# Designing a nanobody against a Streptomyces monooxygenase

An arginine, flanked by a second arginine and a methionine, sits in a helical stretch crowded with charged side chains. It marks the site studied here on an antibiotic biosynthesis monooxygenase from Streptomyces. The binder was a nanobody (VHH) of 119 residues. Nothing was measured in the laboratory: every structure and outcome below came from computational prediction.

Target sequence: MTPNQDTTLSAVAFARARRGRAAELGDLLVRLAERSRTEEGCLECRVHRDLADPDLFVCYERWASEEAVARHLAQPHVKQFMDRRMEYLQRDLDVHRLGPAGPATEPEAPGAPARPAPPPARSQT

Starting nanobody: EVQLQESGGGLVQAGGSLRLSCAASGRTSSIYSMGWFRQAPGKEREFVAEISLETGSTYYADSVKGRFTISRDNAKNTVYLQMNSLKPEDTAVYYCAAVELGLGVIKYWGQGTQVTVSS

Predicted structure:
Amino acid sequence: MTPNQDTTLSAVAFARARRGRAAELGDLLVRLAERSRTEEGCLECRVHRDLADPDLFVCYERWASEEAVARHLAQPHVKQFMDRRMEYLQRDLDVHRLGPAGPATEPEAPGAPARPAPPPARSQT
Amino acid sequence: EVQLQESGGGLVQAGGSLRLSCAASGRTSSIYSMGWFRQAPGKEREFVAEISLETGSTYYADSVKGRFTISRDNAKNTVYLQMNSLKPEDTAVYYCAAVELGLGVIKYWGQGTQVTVSS
């Protein structure tokens, strides 16, 4: 199944554990990501630990559509995490929604024009 | 759009009490939880208390547990922060926050209300 790139949603979240709660937060985030990856429309869900700061986790998510995100947020285990998040977090989640920073020259949806090949003088193979 | 209006701040002596109110208006059906944050001069804004509008569960910062109580009146779309046994270190601007779920959380903020606790 090829996701429609006009509807895909990407985000990175920074989760900073309260002192002494990093192991618990990490376990919760990993389990949440494992369950998320089984959901229809989850394209990517990964949890990383900062190598310099053991209290900081960075989560990257990519979803096929707003409907997929809405179904995800309606899950009981997601709501349970959101209800209790401040027990584990030093400060609330810092979430950045993401889009491409560069030129929109790559195919993004079915039927979109292909990116033109570079001029033959420099990049022809 | 969500608008938040705080009230109830003021000057109080140490050991005293205040009750803050925050009324939500606009697209209130999108709100998942409401709560309070505070910011003292020269410090970062810090979490105080939150109540889930779906479950009624409450959560507090360690520094206020046992002294502060958050509650909600669903009919009025209003949350309250009862602050008892106030200390000078509770002096701050208190901000109401409303949380909408998305990828992560989307927060709406009130304008803040000053709480000053004198010794």
């Amino acid at each position: 199944m090829t996701p429609n790139q006009d509807t895909t949603l990407s985000a990175v979240a920074f989760a900073r554990a309260r002192r002494g709660r990093a192991a618990e937060l990490g376990d919760l985030l990993v389990r949440l990501a494992e369950r998320s990856r089984t959901e229809e429309g989850c394209l990517e869900c990964r949890v990383h630990r900062d190598l310099a700061d053991p209290d900081l986790f960075v989560c990257y998510e990519r979803w096929a559509s707003e409907e997929a995100v809405a179904r995800h947020l309606a899950q009981p285990h997601v709501k349970q995490f959101m209800d209790r998040r401040m027990e584990y977090l030093q400060r609330d989640l810092d979430v950045h929604r993401l889009g491409p920073a560069g030129p929109a020259t790559e195919p993004e949806a079915p039927g979109a024009p292909a990116r033109p090949a570079p001029p033959p003088a420099r990049s022809q193979t | 759009e969500v608008q938040l209006q705080e009230s109830g701040g003021g000057l109080v002596q140490a050991g005293g009490s205040l009750r803050l109110s925050c009324a939500a208006s606009g697209r209130t059906s999108s709100i998942y939880s409401m709560g309070w944050f505070r910011q003292a001069p020269g410090k970062e804004r810090e979490f105080v208390a939150e109540i889930s509008l779906e479950t009624g569960s409450t959560y507090y910062a360690d520094s206020v547990k046992g002294r502060f109580t958050i509650s909600r009146d669903n009919a009025k779309n209003t949350v309250y922060l009862q602050m008892n046994s106030l200390k000078p270190e509770d002096t701050a601007v208190y901000y109401c926050a409303a949380v909408e779920l998305g990828l992560g959380v989307i927060k709406y903020w009130g304008q803040g209300t000053q709480v000053t606790v004198s010794s």

Residues are numbered sequentially along each chain, without an antibody numbering scheme. Each step mutated the current lead, meaning the most favorable design up to then, and was compared with it.

## 1. L101I and G102A

Mutating two CDR3 neighbors, L101I and G102A, gave a large predicted loss. The nanobody's Leu101 had rested against the target's Met82, while Gly102 grazed the target's Leu73. The variant could not be placed reliably, so its contacts were unknown. Branching nearer the backbone or losing glycine's flexibility might have strained the loop, but the two effects could not be separated.

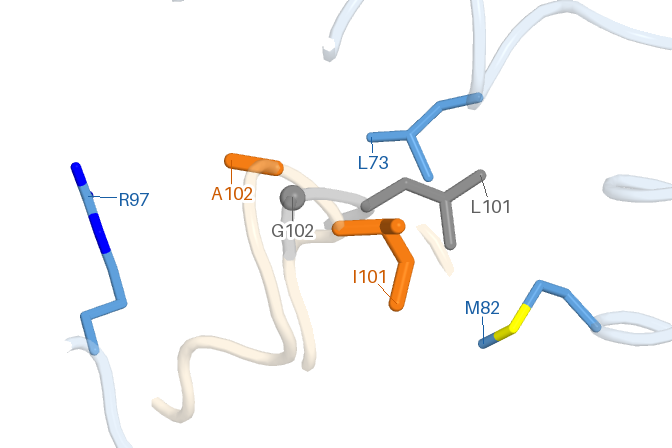
L101I and G102A near the target's Leu73, Met82 and Arg97, with old side chains gray, new ones orange and target residues blue. In every panel, a dashed line is a polar contact in that particular model; some don't hold up in repeat predictions, and the text doesn't count them.

## 2. S33N

S33N, in CDR1, was predicted to weaken binding sharply. Ser33 had made no consistent contact with the target, and the asparagine variant had no dependable pose. The contacts did not explain this loss.

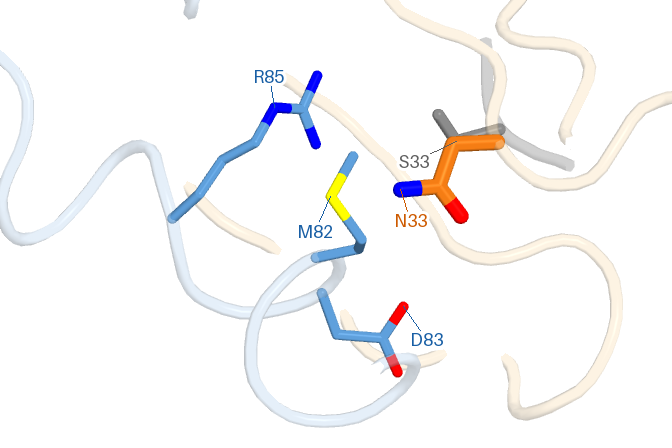
S33N with the target's Met82, Asp83 and Arg85.

## 3. K107D

With K107D in CDR3, predicted affinity decreased greatly. Lys107 had formed a salt bridge with Asp92 in a target loop. The variant's placement was uncertain, but reversing the charge probably turned that attraction into repulsion.

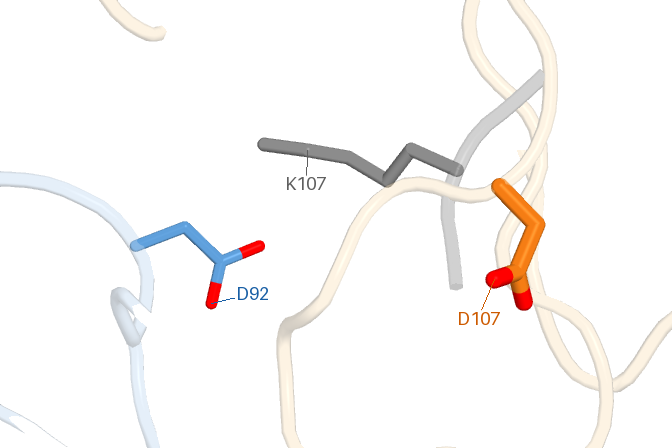
K107D, overlaid on the earlier design's pose, with the target's Asp92.

## 4. S52K and Y59H

The CDR2 pair S52K and Y59H was predicted to bind far worse. Ser52 had only brushed the target's Asp83, while Tyr59 lay across Asp83, Arg84 and Glu87. No trustworthy complex emerged. Lysine may have been too long, or histidine a poor substitute for tyrosine's surface; neither was tried alone.

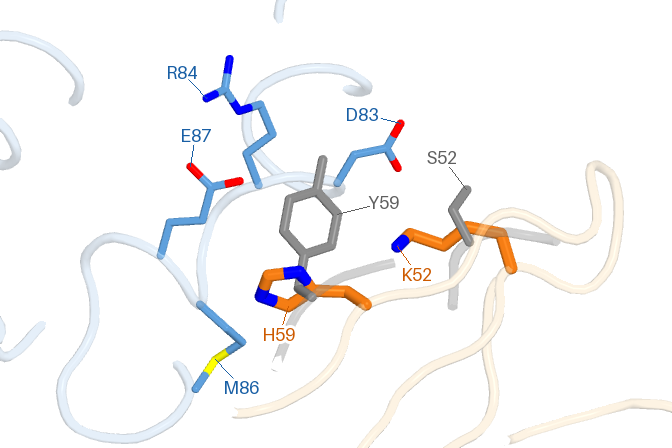
S52K and Y59H with the target's Asp83, Arg84, Met86 and Glu87.

## 5. Y32H

Y32H, in CDR1, left predicted affinity about the same. Tyr32 had leaned against the target's Lys79 and Asp83, hydrogen bonding to the backbone of the first and also to the second. Histidine kept only the bond to Asp83, while the nanobody's Val105 gained contact with the target's Arg85. A ring that could donate a hydrogen bond seemed sufficient here. The current lead kept its tyrosine.

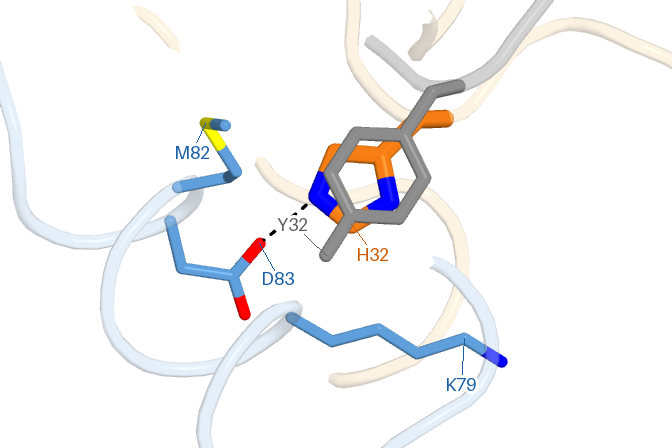
Y32H with the target's Lys79, Met82 and Asp83.

## 6. Y32D

Y32D brought a large predicted loss, and the model could not settle on a pose. Both tyrosine and histidine had hydrogen bonded to the target's Asp83. Aspartate, normally charged and lacking a donor in its side chain, would more likely have repelled it.

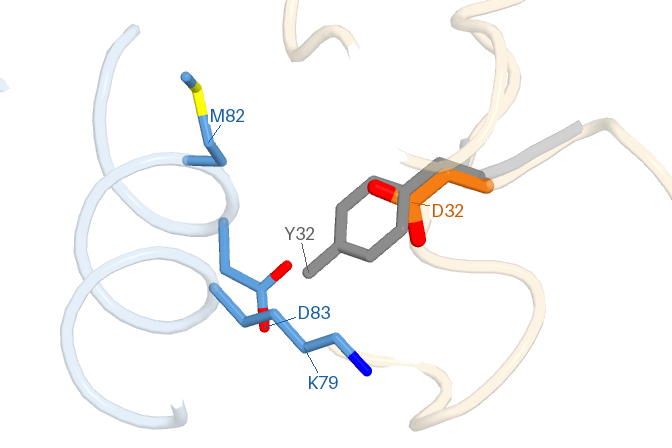
Y32D, overlaid on the earlier design's pose, with the target's Lys79, Met82 and Asp83.

## 7. I106Q

The CDR3 mutation I106Q was predicted to weaken binding. Ile106 had no persistent target contact, and the glutamine variant's position was uncertain, so the contacts offered no explanation.

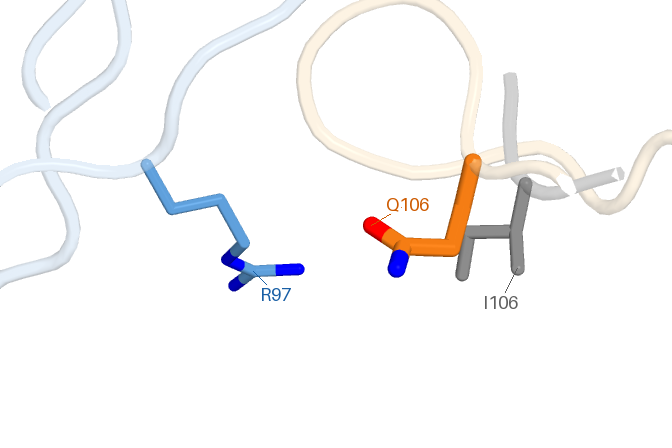
I106Q with the target's Arg97.

## 8. E54Q

Predicted affinity fell steeply with E54Q, in CDR2. Glu54 had lain against the target's Lys79 and formed a salt bridge with it. Glutamine has nearly the same shape without the charge, which suggested that the attraction mattered in this design, although the variant gave no reliable structure to confirm it.

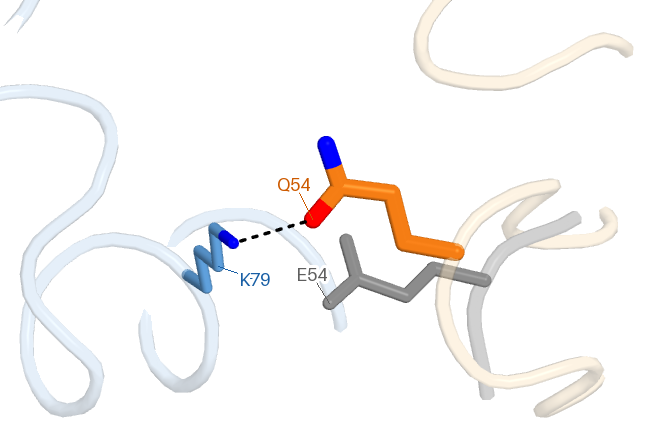
E54Q with the target's Lys79.

## 9. E50Y

E50Y, also in CDR2, produced a predicted loss. Glu50 had formed a salt bridge with the target's Arg85, the arginine that marks the site. The variant's pose was doubtful, and a neutral ring presumably could not replace the charge pairing. The starting design remained the current lead.

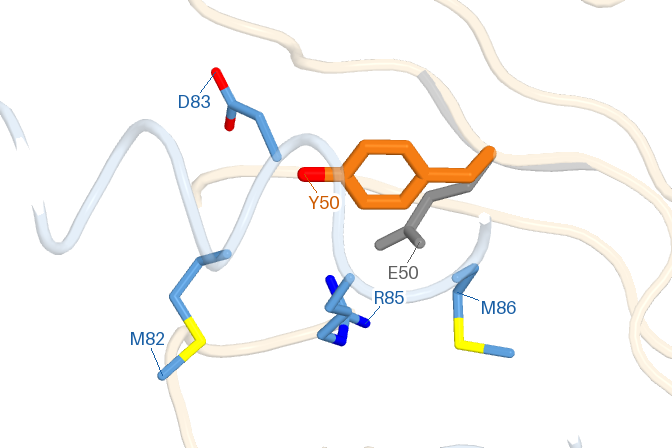
E50Y, overlaid on the earlier design's pose, with the target's Met82, Asp83, Arg85 and Met86.

## 10. S52N

S52N was predicted to strengthen binding. Where serine had scarcely reached the target's Asp83, asparagine hydrogen bonded to it, probably because its amide carries a donor slightly farther out. Elsewhere, the nanobody's Glu54 lost its packing and salt bridge with the target's Lys79, and Tyr59 lost contact with the target's Glu87. The Glu54 bridge was therefore not indispensable in every design. This variant became the current lead.

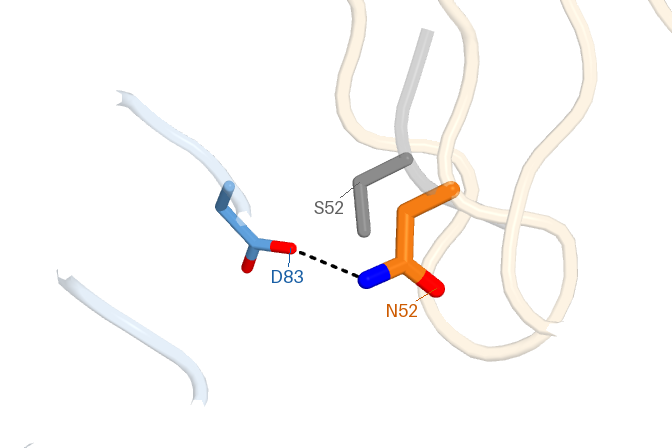
S52N with the target's Asp83.

## 11. E54D and I106T

Together, E54D and I106T were predicted to bind much worse. In the current lead, Glu54 only skimmed the target's Lys79, and Ile106 its Arg97. Both side chains became smaller, and the variant could not be docked with confidence. Such faint contacts explained little, and neither mutation could be singled out.

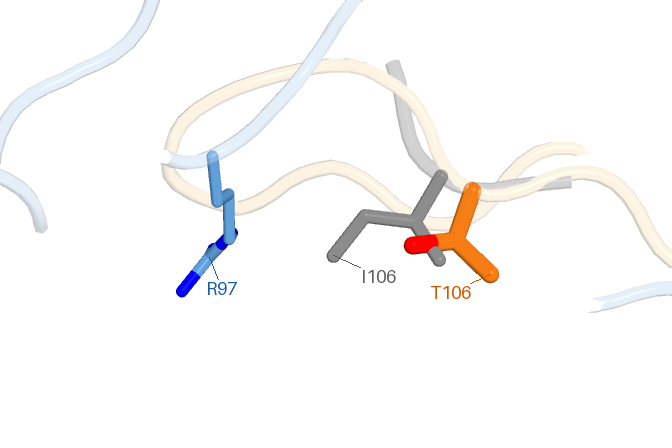
I106T with the target's Arg97.

## 12. E50D

A large predicted loss followed E50D. Aspartate kept the charge that Glu50 had presented to the target's Arg85, but was one methylene shorter. With no reliable pose to inspect, the likeliest reading was that the salt bridge needed reach as well as charge.

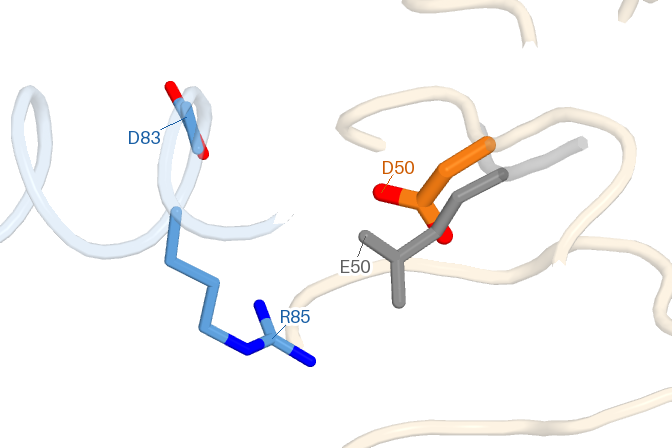
E50D with the target's Asp83 and Arg85.

## 13. G102M

With G102M in CDR3, predicted affinity increased greatly. Glycine had grazed the target's Leu73; methionine lightly touched Val69, Ala70 and Leu73, and the pose shifted. The nanobody's framework residue Phe37 gained contact with the target's Asp92, and Glu54 recovered its bridge to Lys79. The nanobody's Leu103 left the target's Leu9, Ala11 and Val69 for Glu66.

Because methionine's own contacts were so light, the benefit may have come from reseating the nanobody. The mutation was carried forward alongside S52N.

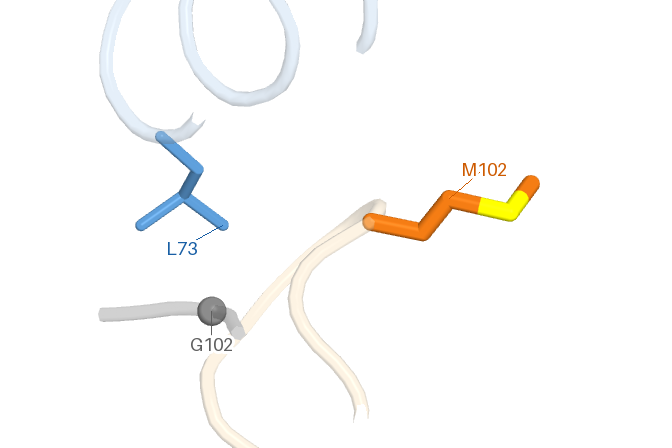
G102M, with the old binder overlaid on the new pose, beside the target's Leu73.

## 14. L101V and V105Y

The CDR3 combination L101V and V105Y was predicted to weaken binding severely. Leu101 had contacted the target's Met82, and Val105 had met Val95 on a target strand. The variant had no credible placement. Valine may have fallen short, or tyrosine may have crowded this nonpolar patch. As in step 1, replacing Leu101 with a β-branched residue accompanied a loss, but again a second mutation clouded the cause.

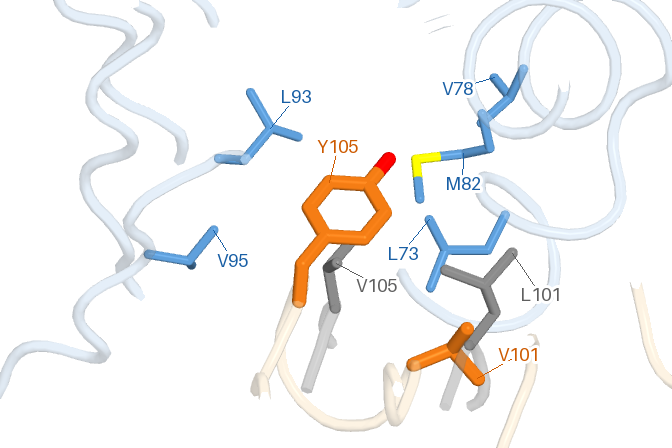
L101V and V105Y with the target's Leu73, Val78, Met82, Leu93 and Val95.

## 15. L103V

L103V, in CDR3, made little difference to predicted binding. Valine sat against the target's Glu66 just as leucine had, suggesting that this contact did not need the longer side chain. The current lead retained Leu103.

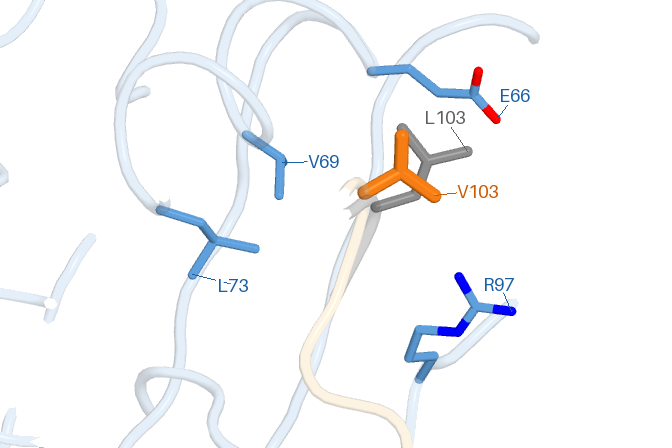
L103V with the target's Glu66, Val69, Leu73 and Arg97.

## 16. Y59L and V105I

Y59L in CDR2 and V105I in CDR3 gave a predicted gain. Tyr59 had by now packed only against the target's Asp83, whereas leucine met Arg84, Met86 and Glu87. Ile105 kept valine's contact with the target's Val95 and added Met82. The nanobody's Tyr32 also regained its hydrogen bond to the backbone of the target's Lys79, and Leu101 reached the target's Leu73.

Both new aliphatic side chains touched target methionines, so closer nonpolar packing was a plausible cause, though neither could be credited alone. Both entered the current lead.

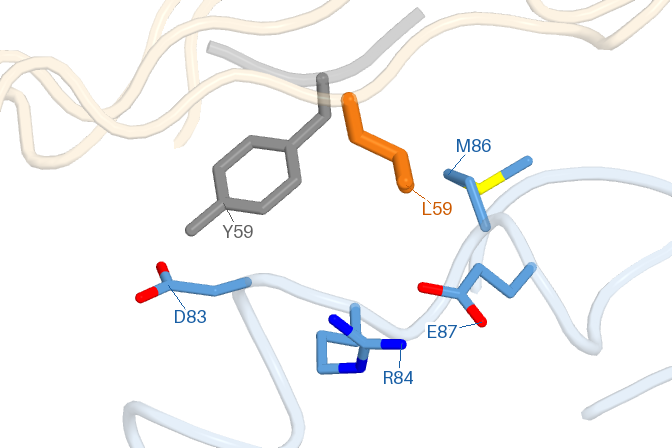
Y59L with the target's Asp83, Arg84, Met86 and Glu87.

## 17. E50S

E50S was predicted to bind far worse, with no dependable pose. Serine had neither the charge nor the length to maintain a salt bridge with the target's Arg85. Taken with tyrosine and aspartate, this suggested that position 50 needed both.

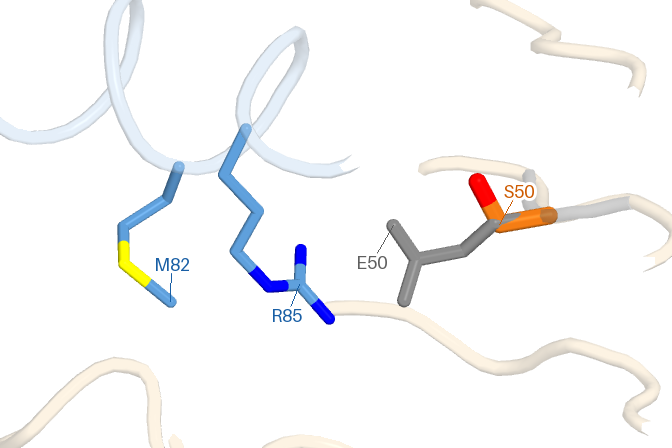
E50S, overlaid on the earlier design's pose, with the target's Met82 and Arg85.

## 18. M102E

Predicted affinity was essentially unchanged by M102E. Methionine's light contacts with the target's Val69, Ala70 and Leu73 gave way to a backbone hydrogen bond with Arg97. The pose shifted, moving the nanobody's Leu103 from the target's Glu66 to Leu9, Ser10 and Ala11. Position 102 apparently accepted a long side chain whether charged or nonpolar, with the loop seated differently for each. Methionine stayed.

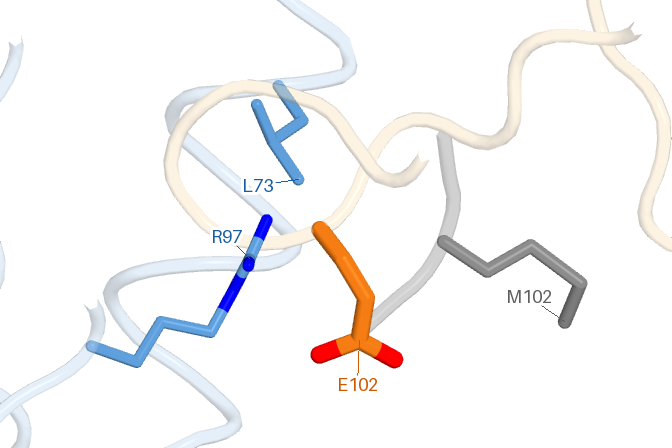
M102E, with the old binder overlaid on the new pose, beside the target's Leu73 and Arg97.

## The resulting design

The best design came from step 16 and carried S52N, Y59L, G102M and V105I. It was predicted to bind far better than the starting nanobody, and its interface was modelled with confidence.

Final nanobody: EVQLQESGGGLVQAGGSLRLSCAASGRTSSIYSMGWFRQAPGKEREFVAEINLETGSTLYADSVKGRFTISRDNAKNTVYLQMNSLKPEDTAVYYCAAVELMLGIIKYWGQGTQVTVSS

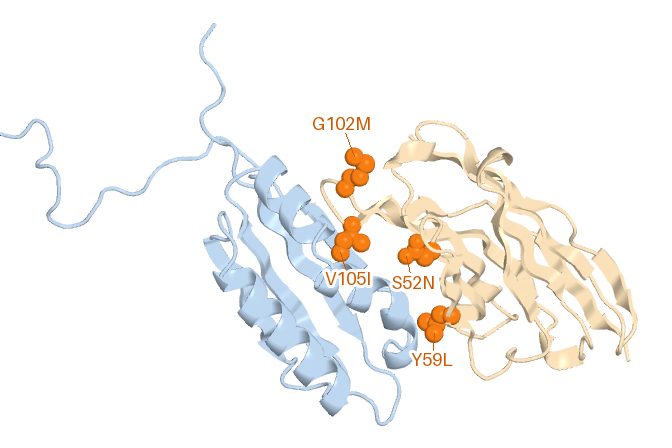
The final complex, with the target pale blue, the binder pale orange and side chains that differ from the start as orange spheres.

## What this target wants from a binder

The predictions favored precise polar partners. The target's Arg85 was best served by glutamate at nanobody position 50, and its Asp92 by lysine at 107, even though that lysine ended up near the like-charged Arg85. The target's Asp83 suited hydrogen bond donors: asparagine at 52 and tyrosine or histidine at 32.

Around these, the predictions favored nonpolar packing. The nanobody's Leu101 and Ile105 shared the target's Met82 and extended to Leu73 and Val95 respectively, while its Phe37, Phe47 and Leu59 gathered around the target's Met86. Position 102 did well with methionine or glutamate, and position 103 accepted leucine or valine.

The models argued against aspartate at nanobody positions 32 and 107, where it would face target acids, and against shortening or neutralizing Glu50. They also favored keeping Ser33, Glu54 and Ile106, whose replacements brought predicted losses even though their own contacts were absent or varied between designs.